# Residue replacements in a modelled minibinder against an amidotransferase domain-containing protein

The target was an Asn/Gln amidotransferase domain-containing protein from a Deltaproteobacteria bacterium; the sequence used may be one domain of it.

Target sequence: MAAWIFEFVADVLEQRTDLDKLEARGTVRLALKEAGLDARTVTGEQMQVMLEKVMPNEIRSRGVDDPDGVCTGIVTALKESDLESSAGEGESPESIFRRLAQG

The binder was a minibinder of 86 residues.

Starting design: NSAADELRKLLVEKGLVSEETEKKILKSIKKFAKELREAKSEKEAKEALNEILSKNLSKKEIKRIKEKVGEQKLLFVFLEIVDDAN

Predicted complex (target, then binder):
């Protein structure tokens, strides 16, 4: 189940910004809503696209310095964690990207 | 039940609402959980938040809560409660 993906990303966001735990978790939830995704079921590939296409603007509006760098760092950390547990699930990155690019 | 505890900390421990009123708000969050989950933007989520607040509180109480806690922090707690309900 994808619950660990949400928890992991929210934790890294908290660690890498001045957002507190509640703010980091809420920001990720709102960014997922903008992407049409659900924190309970999001895949690593879907989260990567959200972090690349949606999250930078979300955290910029909350005063985060270097939003693109922060989001890239989270994607890198997520890929490293996902490789250890990856089983190849969810839809392809191209399909996710096409949906988000249209929005 | 840490999400419900966070709501209590924000509202009851700061003296903004009674424990009885906080329980009514918690029940309303769960009753309208679908609206919060289905919101597709921060704006829509805030609209659902404000509807829940208006059903349980006066305009004066809502204004005071927003001044002391902040609408966005309150929204984040509501979203935690909604996700914990599943």
């Amino acid at each position: 189940m994808a619950a660990w993906i949400f928890e992991f990303v929210a934790d890294v966001l908290e660690q890498r910004t001045d957002l507190d735990k509640l703010e980091a978790r809420g920001t990720v939830r709102l960014a997922l809503k903008e992407a049409g995704l659900d924190a309970r079921t999001v895949t690593g590939e879907q989260m990567q696209v959200m972090l690349e296409k949606v999250m930078p603007n979300e955290i910029r509006s909350r005063g985060v310095d270097d939003p693109d760098g922060v989001c890239t760092g989270i994607v890198t950390a997520l890929k490293e964690s996902d490789l250890e547990s990856s089983a190849g699930e969810g839809e392809s990155p191209e399909s996710i990207f096409r949906r988000l690019a249209q929005g | 039940n840490s999400a419900a505890d966070e709501l209590r900390k924000l509202l009851v421990e700061k003296g903004l609402v009674s424990e009885e009123t906080e329980k009514k708000i918690l029940k309303s969050i769960k009753k309208f959980a679908k609206e919060l989950r289905e919101a597709k933007s921060e704006k829509e989520a805030k609209e659902a938040l404000n509807e829940i607040l208006s059903k349980n509180l006066s305009k004066k109480e809502i204004k005071r809560i927003k001044e002391k806690v902040g609408e966005q922090k309150l929204l984040f707690v509501f979203l935690e409660i909604v996700d914990d309900a599943n």

Every structure and every outcome described here was computed, not measured, so whether any of these designs really binds is unknown.

In the starting model, the binder's fifth helix supplied most of the interface. Its Phe76 lay against target Leu22, Glu23, Gly26 and Leu30, with Lys73 and Val77 also on Leu22 and Leu75 on Leu30. Further along, Leu79 covered target Arg29 and Leu30, Glu80 formed salt bridges with Arg25 and Arg29, and Asp83 formed one with Arg29. Asn86, in the closing loop, rested on Arg40.

A second patch came from earlier in the binder. The backbones of Leu36 and Arg37 hydrogen-bonded to target Lys33, while the Arg37 side chain sat near Arg40, a like charge. Glu42 packed on Leu30 and paired with Arg62, but also lay close to the like-charged Glu58. The target surface was therefore a greasy strip, Leu22 to Leu30, bordered by many positive side chains.

Each round below was compared with the reference, meaning the best design so far.

## 1. L79K, E80V and D83G

These three replacements on helix 5 were strongly disfavored by the calculation, and the starting design remained the reference. Before the change, Leu79 covered target Arg29 and Leu30, while Glu80 and Asp83 paired with the arginines. The variant had no reliably predicted placement, so its new contacts cannot be read. A likely reason is charge: two acids were lost and a lysine was added beside target arginines.

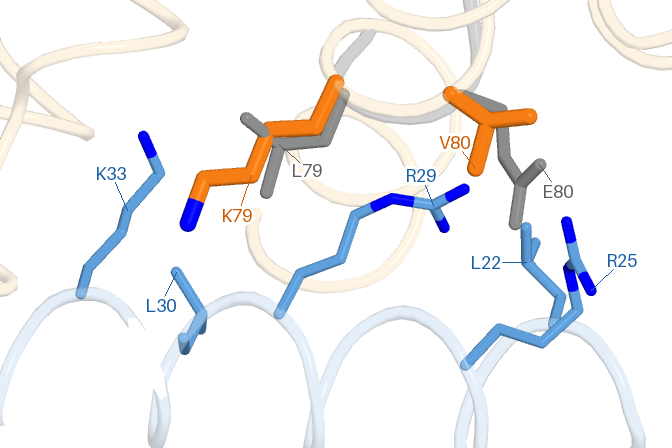
Close-up of L79K and E80V, with the variant laid onto the earlier design's pose: old side chains gray, new ones orange, and target Leu22, Arg25, Arg29, Leu30 and Lys33 blue. The close-ups each come from a single predicted structure, whose polar contacts are dashed; a bond that most other predictions lack is treated as absent in the text.

## 2. K40E, E42N and F76I

The calculation strongly disfavored this combination, which was not carried forward. Ile76 still packed on target Leu22, Gly26 and Leu30 but no longer on Glu23. Asn42 kept its packing on Leu30 and its backbone hydrogen-bonded to Glu34, yet the salt bridge with Arg62 was gone. Glu40 made only marginal contact, as Lys40 had. Losing the acid at 42 and the aromatic ring at 76 may both have counted; the round does not separate them.

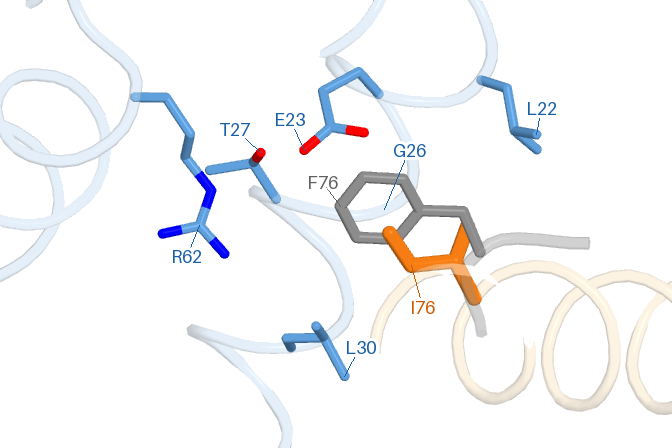
Close-up of F76I with target Leu22, Glu23, Gly26, Thr27, Leu30 and Arg62.

## 3. E6D and F76L

Strongly disfavored by the calculation, this pair also left the reference unchanged. Glu6, on helix 1, had no lasting contact with the target, whereas Phe76 lay across Leu22, Glu23, Gly26 and Leu30. No trustworthy placement was predicted for the variant. Leucine is greasy but lacks the flat aromatic ring, which may be why it did not substitute well, although E6D was changed at the same time.

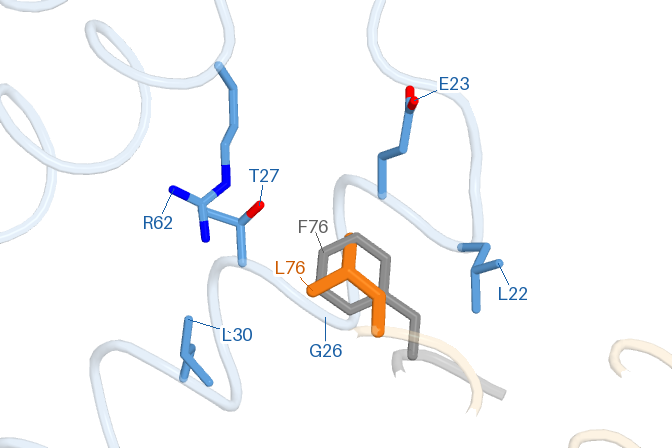
Close-up of F76L with target Leu22, Glu23, Gly26, Thr27, Leu30 and Arg62.

## 4. E42S and E80D

This double replacement was strongly disfavored by the calculation, so both glutamates stayed in the reference. Ser42 lost the packing on target Leu30 and the salt bridge with Arg62, keeping only a backbone hydrogen bond to Glu34. Asp80 still paired with Arg25 and Arg29 but no longer packed on them. Asn86, itself unchanged, came away from Arg40. Both new side chains were shorter, which plausibly cost contact area.

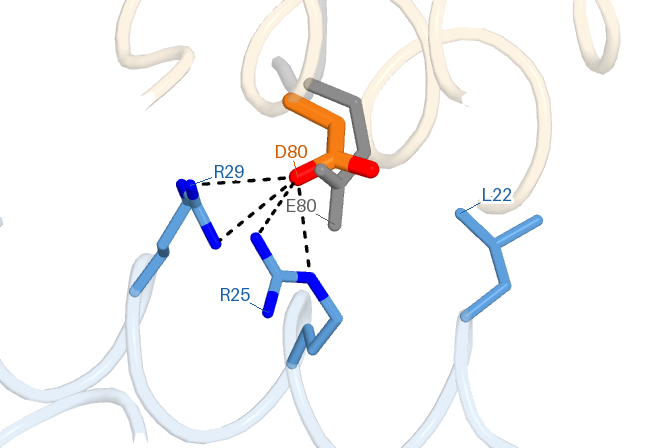
Close-up of E80D with target Leu22, Arg25 and Arg29.

## 5. S41H and E80D

Here the calculation plainly disfavored the variant, and the reference stood. His41 touched target Glu34 only lightly, just as Ser41 had. Asp80 again held its salt bridges with Arg25 and Arg29 without the packing. Elsewhere, the unchanged Glu42 lost its pairing with Arg62, and Asn86 lost Arg40. The shorter acid at 80 may have been part of the problem, but S41H cannot be excluded.

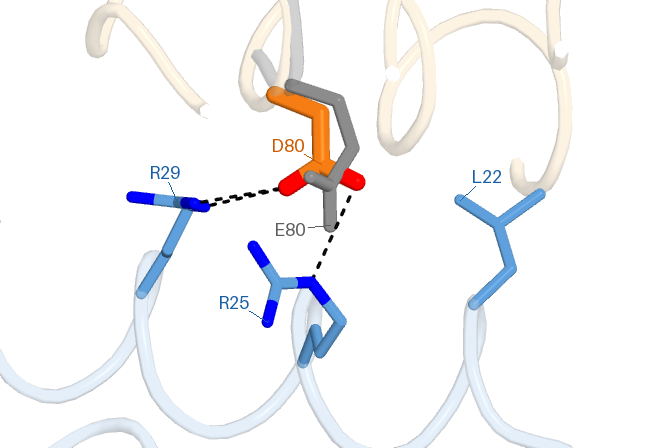
Close-up of E80D with target Leu22, Arg25 and Arg29.

## 6. R37L, F76M and L79D

The three replacements together were strongly disfavored by the calculation and were set aside. Met76 covered the same four target residues as Phe76. Asp79, by contrast, made only slight contact with Arg29, Leu30 and Lys33, and Leu37 lost the backbone hydrogen bond to Lys33. Lys73 gained a salt bridge with Glu23, while Glu42 lost its own with Arg62. A small charged side chain is a poor partner for Leu30, which may explain part of the result.

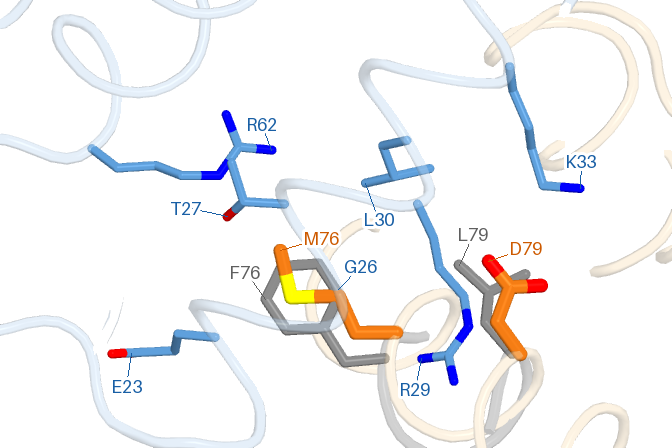
Close-up of F76M and L79D with target Glu23, Gly26, Thr27, Arg29, Leu30, Lys33 and Arg62.

## 7. L75S and D83E

This pair was plainly disfavored by the calculation, leaving the starting design as the reference. Leu75 had packed on target Leu30; Ser75 had no lasting contact. Glu83 still lay on Arg29, but its salt bridge moved to Lys33. Since the acidic charge at 83 was kept, the loss of greasy surface at 75 is a reasonable suspect, though not an isolated one.

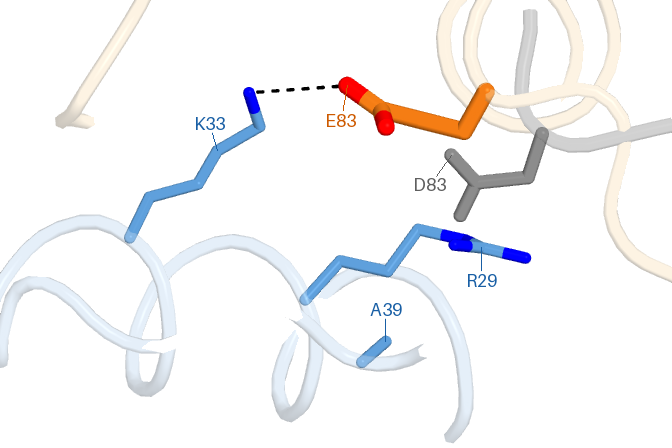
Close-up of D83E with target Arg29, Lys33 and Ala39.

## 8. L79F and N86Q

Favored by the calculation, these two replacements were both carried forward into a new reference. Phe79 kept the contacts of Leu79 with target Arg29 and Leu30 and added Lys33. Gln86 still packed on Arg40 and now hydrogen-bonded to it as well. Unchanged Gln72 gained a hydrogen bond to Arg62. The larger ring at 79 probably helped by covering more of the target, but the share owed to Gln86 is unknown.

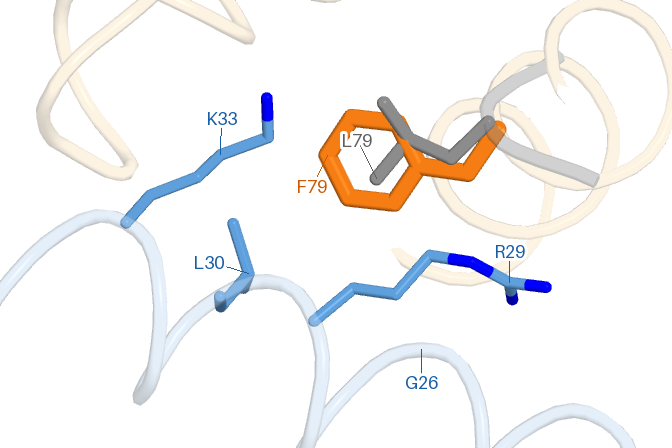
Close-up of L79F with target Gly26, Arg29, Leu30 and Lys33.

## 9. F76Y and F79E

The calculation strongly disfavored this pair, and the round 8 design was retained. Tyr76 kept all the packing of Phe76 and added a hydrogen bond to target Arg62. Glu79 formed a salt bridge with Lys33 but gave up the packing on Arg29, Leu30 and Lys33. One plausible reading is that a single charge pair did not repay the lost aromatic surface at 79.

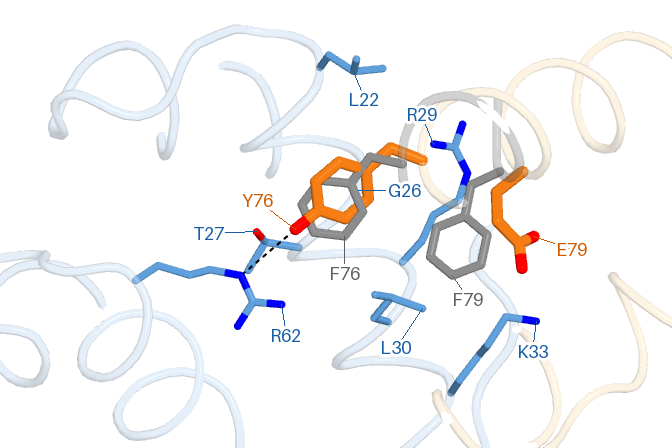
Close-up of F76Y and F79E with target Leu22, Gly26, Thr27, Arg29, Leu30, Lys33 and Arg62.

## 10. K23E and E35L

Both of these helix 2 replacements entered the reference, as the pair was favored by the calculation. Neither Lys23 nor Glu35 had held a lasting contact with the target, and neither Glu23 nor Leu35 acquired one. The contacts therefore do not explain the gain, and nothing shows which replacement mattered.

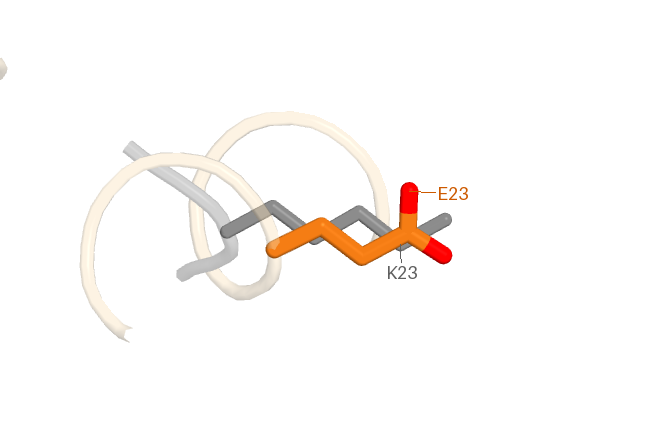
Close-up of K23E, with no target residue near enough to be drawn.

## 11. S41L and E80I

This combination was strongly disfavored by the calculation and went no further. Ser41 had only brushed target Lys33 and Glu34, but Glu80 packed on Arg25 and formed salt bridges with Arg25 and Arg29. The variant's placement could not be predicted with confidence. Isoleucine cannot pair with arginine, so the missing charge at 80 is a likely contributor.

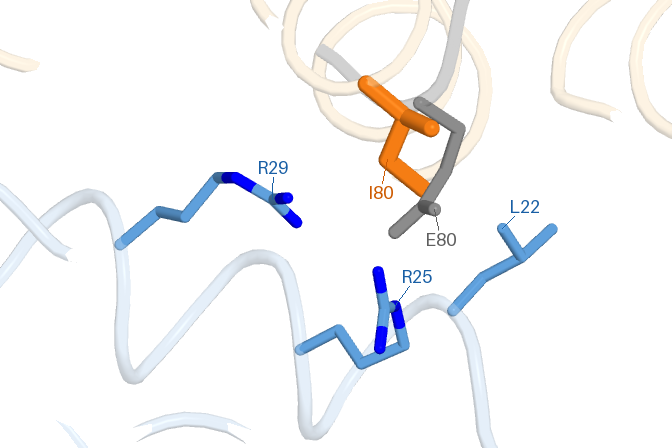
Close-up of E80I with target Leu22, Arg25 and Arg29.

## 12. E6I, R37E and D84E

All three replacements were carried forward, the calculation having favored them as a set. Residues 6 and 84 had no lasting target contact before or after. At 37, the backbone hydrogen bond to target Lys33 survived the change. An acid suits a neighborhood containing Lys33 and Arg40 better than an arginine does, which may have helped, but the other two replacements could also have contributed.

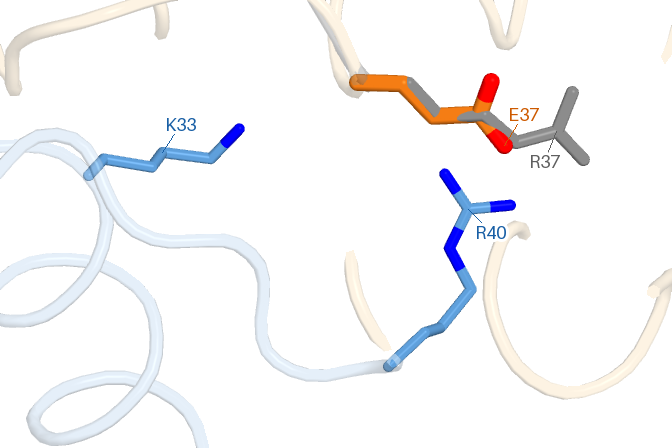
Close-up of R37E with target Lys33 and Arg40.

## 13. F79Y and D83N

Plainly disfavored by the calculation, this pair did not displace the round 12 design. Tyr79 stayed on target Arg29 and Lys33 but lost Leu30. In the reference, Asp83 packed on Arg29 and paired with Arg25 and Arg29, despite lying near the like-charged Glu7; Asn83 only grazed the two arginines. The neutral side chain at 83 could not form those salt bridges, a probable part of the cost.

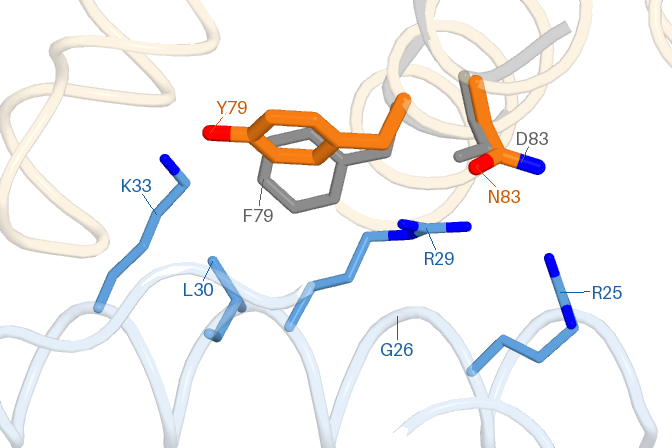
Close-up of F79Y and D83N with target Arg25, Gly26, Arg29, Leu30 and Lys33.

## 14. E80F and D83N

The verdict on this pair was strongly disfavored by the calculation, and the reference was kept. Glu80 and Asp83 had both formed salt bridges with target Arg25 and Arg29. With both acids gone, the model gave no dependable placement. Removing two negative charges facing two arginines is the simplest explanation, though it remains an inference.

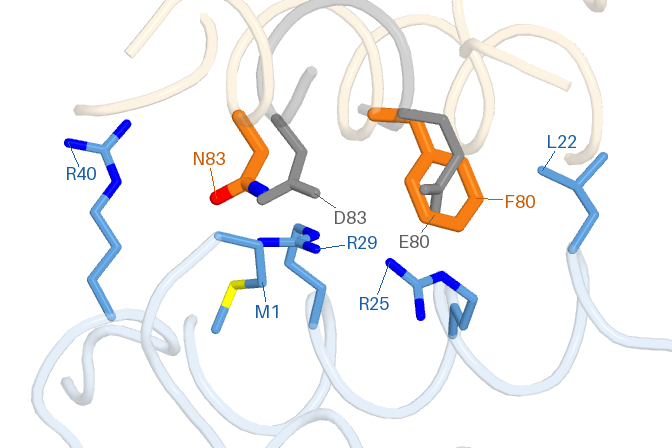
Close-up of D83N and E80F with target Met1, Leu22, Arg25, Arg29 and Arg40.

## 15. L36S, F79T and E80I

These replacements were strongly disfavored by the calculation, and none was adopted. Leu36 had contributed a backbone hydrogen bond to target Lys33, Phe79 had packed on Arg29, Leu30 and Lys33, and Glu80 had paired with Arg25 and Arg29. No confident arrangement of the variant emerged. Small Thr79 and uncharged Ile80 probably both weakened the predicted interface, but their shares cannot be divided.

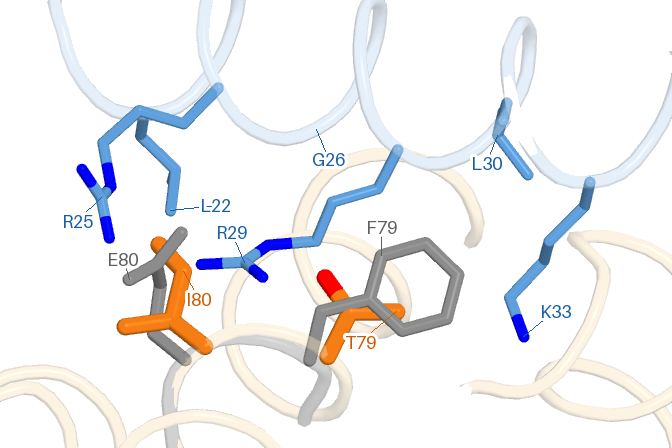
Close-up of F79T and E80I, with the variant laid onto the earlier design's pose and target Leu22, Arg25, Gly26, Arg29, Leu30 and Lys33 shown.

## 16. A39L and K40R

The calculation strongly disfavored this loop pair, so Ala39 and Lys40 stayed. Leu39 kept the backbone hydrogen bond to target Lys33, and Arg40 of the binder touched Lys33 only faintly. Away from the loop, Asp83 lost its salt bridge with Arg25 but kept the one with Arg29. These modest changes do not account for so large a drop.

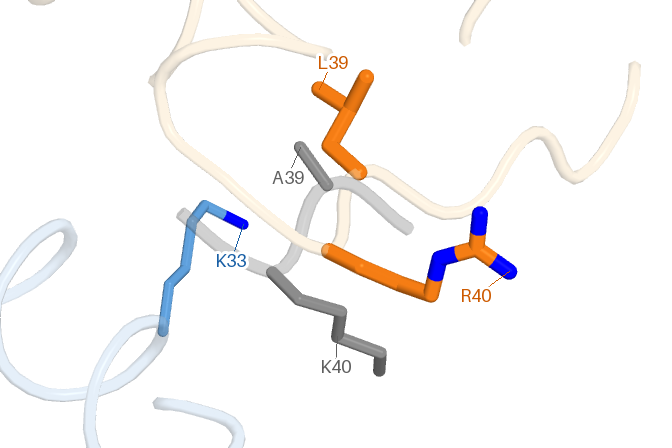
Close-up of K40R and A39L with target Lys33.

## 17. E42A and E80D

This pair was plainly disfavored by the calculation, and the reference did not change. Ala42 kept the backbone hydrogen bond to target Glu34 but lost the packing on Leu30, even as it removed a like charge near Glu58. Asp80 kept both salt bridges, with Arg25 and Arg29, and lost its packing on Arg25. Reduced side-chain size at both positions is a plausible common cause.

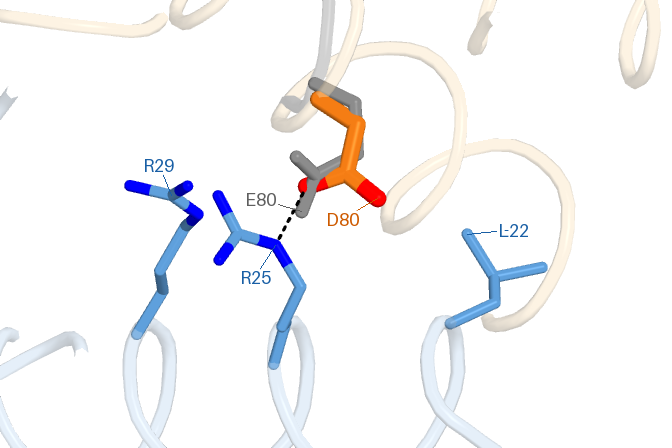
Close-up of E80D with target Leu22, Arg25 and Arg29.

## 18. F76Y and F79Q

Once more the variant was plainly disfavored by the calculation, and it was not adopted. Tyr76 gained hydrogen bonds to target Thr27 and Arg62 but lost its packing on Leu30. Gln79 stayed on Arg29 and Leu30 and lost Lys33. Leu75 gained contact with Leu30. The added polar contacts apparently did not make up for an aromatic ring lost at 79.

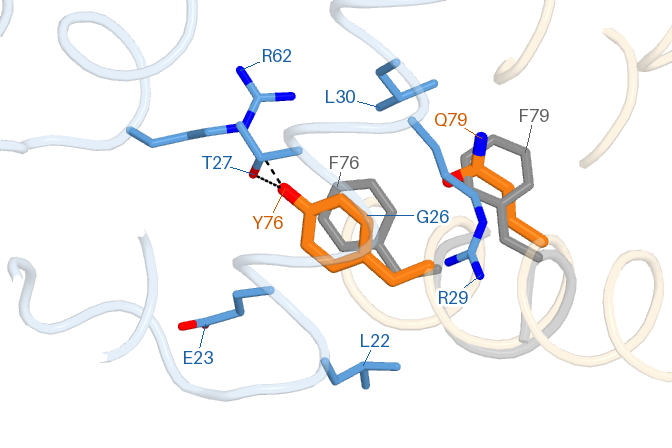
Close-up of F76Y and F79Q with target Leu22, Glu23, Gly26, Thr27, Arg29, Leu30 and Arg62.

## The resulting design

The best design overall was the one from round 12. It carried L79F, N86Q, K23E, E35L, E6I, R37E and D84E, and was strongly favored by the calculation over the starting design, with a confidently predicted interface.

Final design: NSAADILRKLLVEKGLVSEETEEKILKSIKKFAKLLEEAKSEKEAKEALNEILSKNLSKKEIKRIKEKVGEQKLLFVFFEIVDEAQ

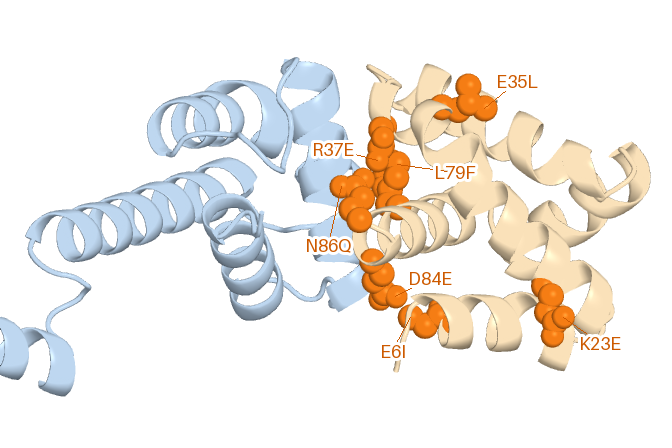
The whole final complex, target pale blue and binder pale orange, with the side chains that differ from the start as orange spheres.

## What this target wants from a binder

No replacement was tested alone, so these lessons are what the predictions favor, not settled rules.

Helix 5 carries the interface. Position 76 faces target Leu22, Glu23, Gly26 and Leu30, and phenylalanine is the choice to keep: isoleucine, leucine, methionine and tyrosine all appeared only in disfavored combinations. Position 79 seems to want a large aromatic, greasy side chain over Arg29, Leu30 and Lys33. Phenylalanine arrived in a favored pair, while lysine, aspartate, glutamate, threonine, glutamine and tyrosine did not.

Positions 80 and 83 call for acids facing target Arg25 and Arg29. At 80, glutamate looks better than aspartate, which kept the salt bridges but lost packing in three disfavored pairs; valine, isoleucine and phenylalanine fared no better. At 83, aspartate is the safest choice, as glycine, asparagine and glutamate came only in disfavored sets.

Around this core, glutamate at 42 combines packing on Leu30 with a negative charge, and asparagine, serine and alanine all came with losses. Glutamate at 37 suits the positive surroundings of Lys33 and Arg40 while its backbone holds Lys33. Glutamine at 86 can both pack on and hydrogen-bond to Arg40. Leu75 is worth keeping, on the evidence of one mixed round.

What to avoid is removing acids that face the target's arginines, placing positive charge beside them, or trading greasy surface over Leu30 for a lone polar contact. The 39 to 41 loop is best left alone, though the contacts do not show why. The gains that came with changes at 6, 23, 35 and 84, away from the target, remain unexplained.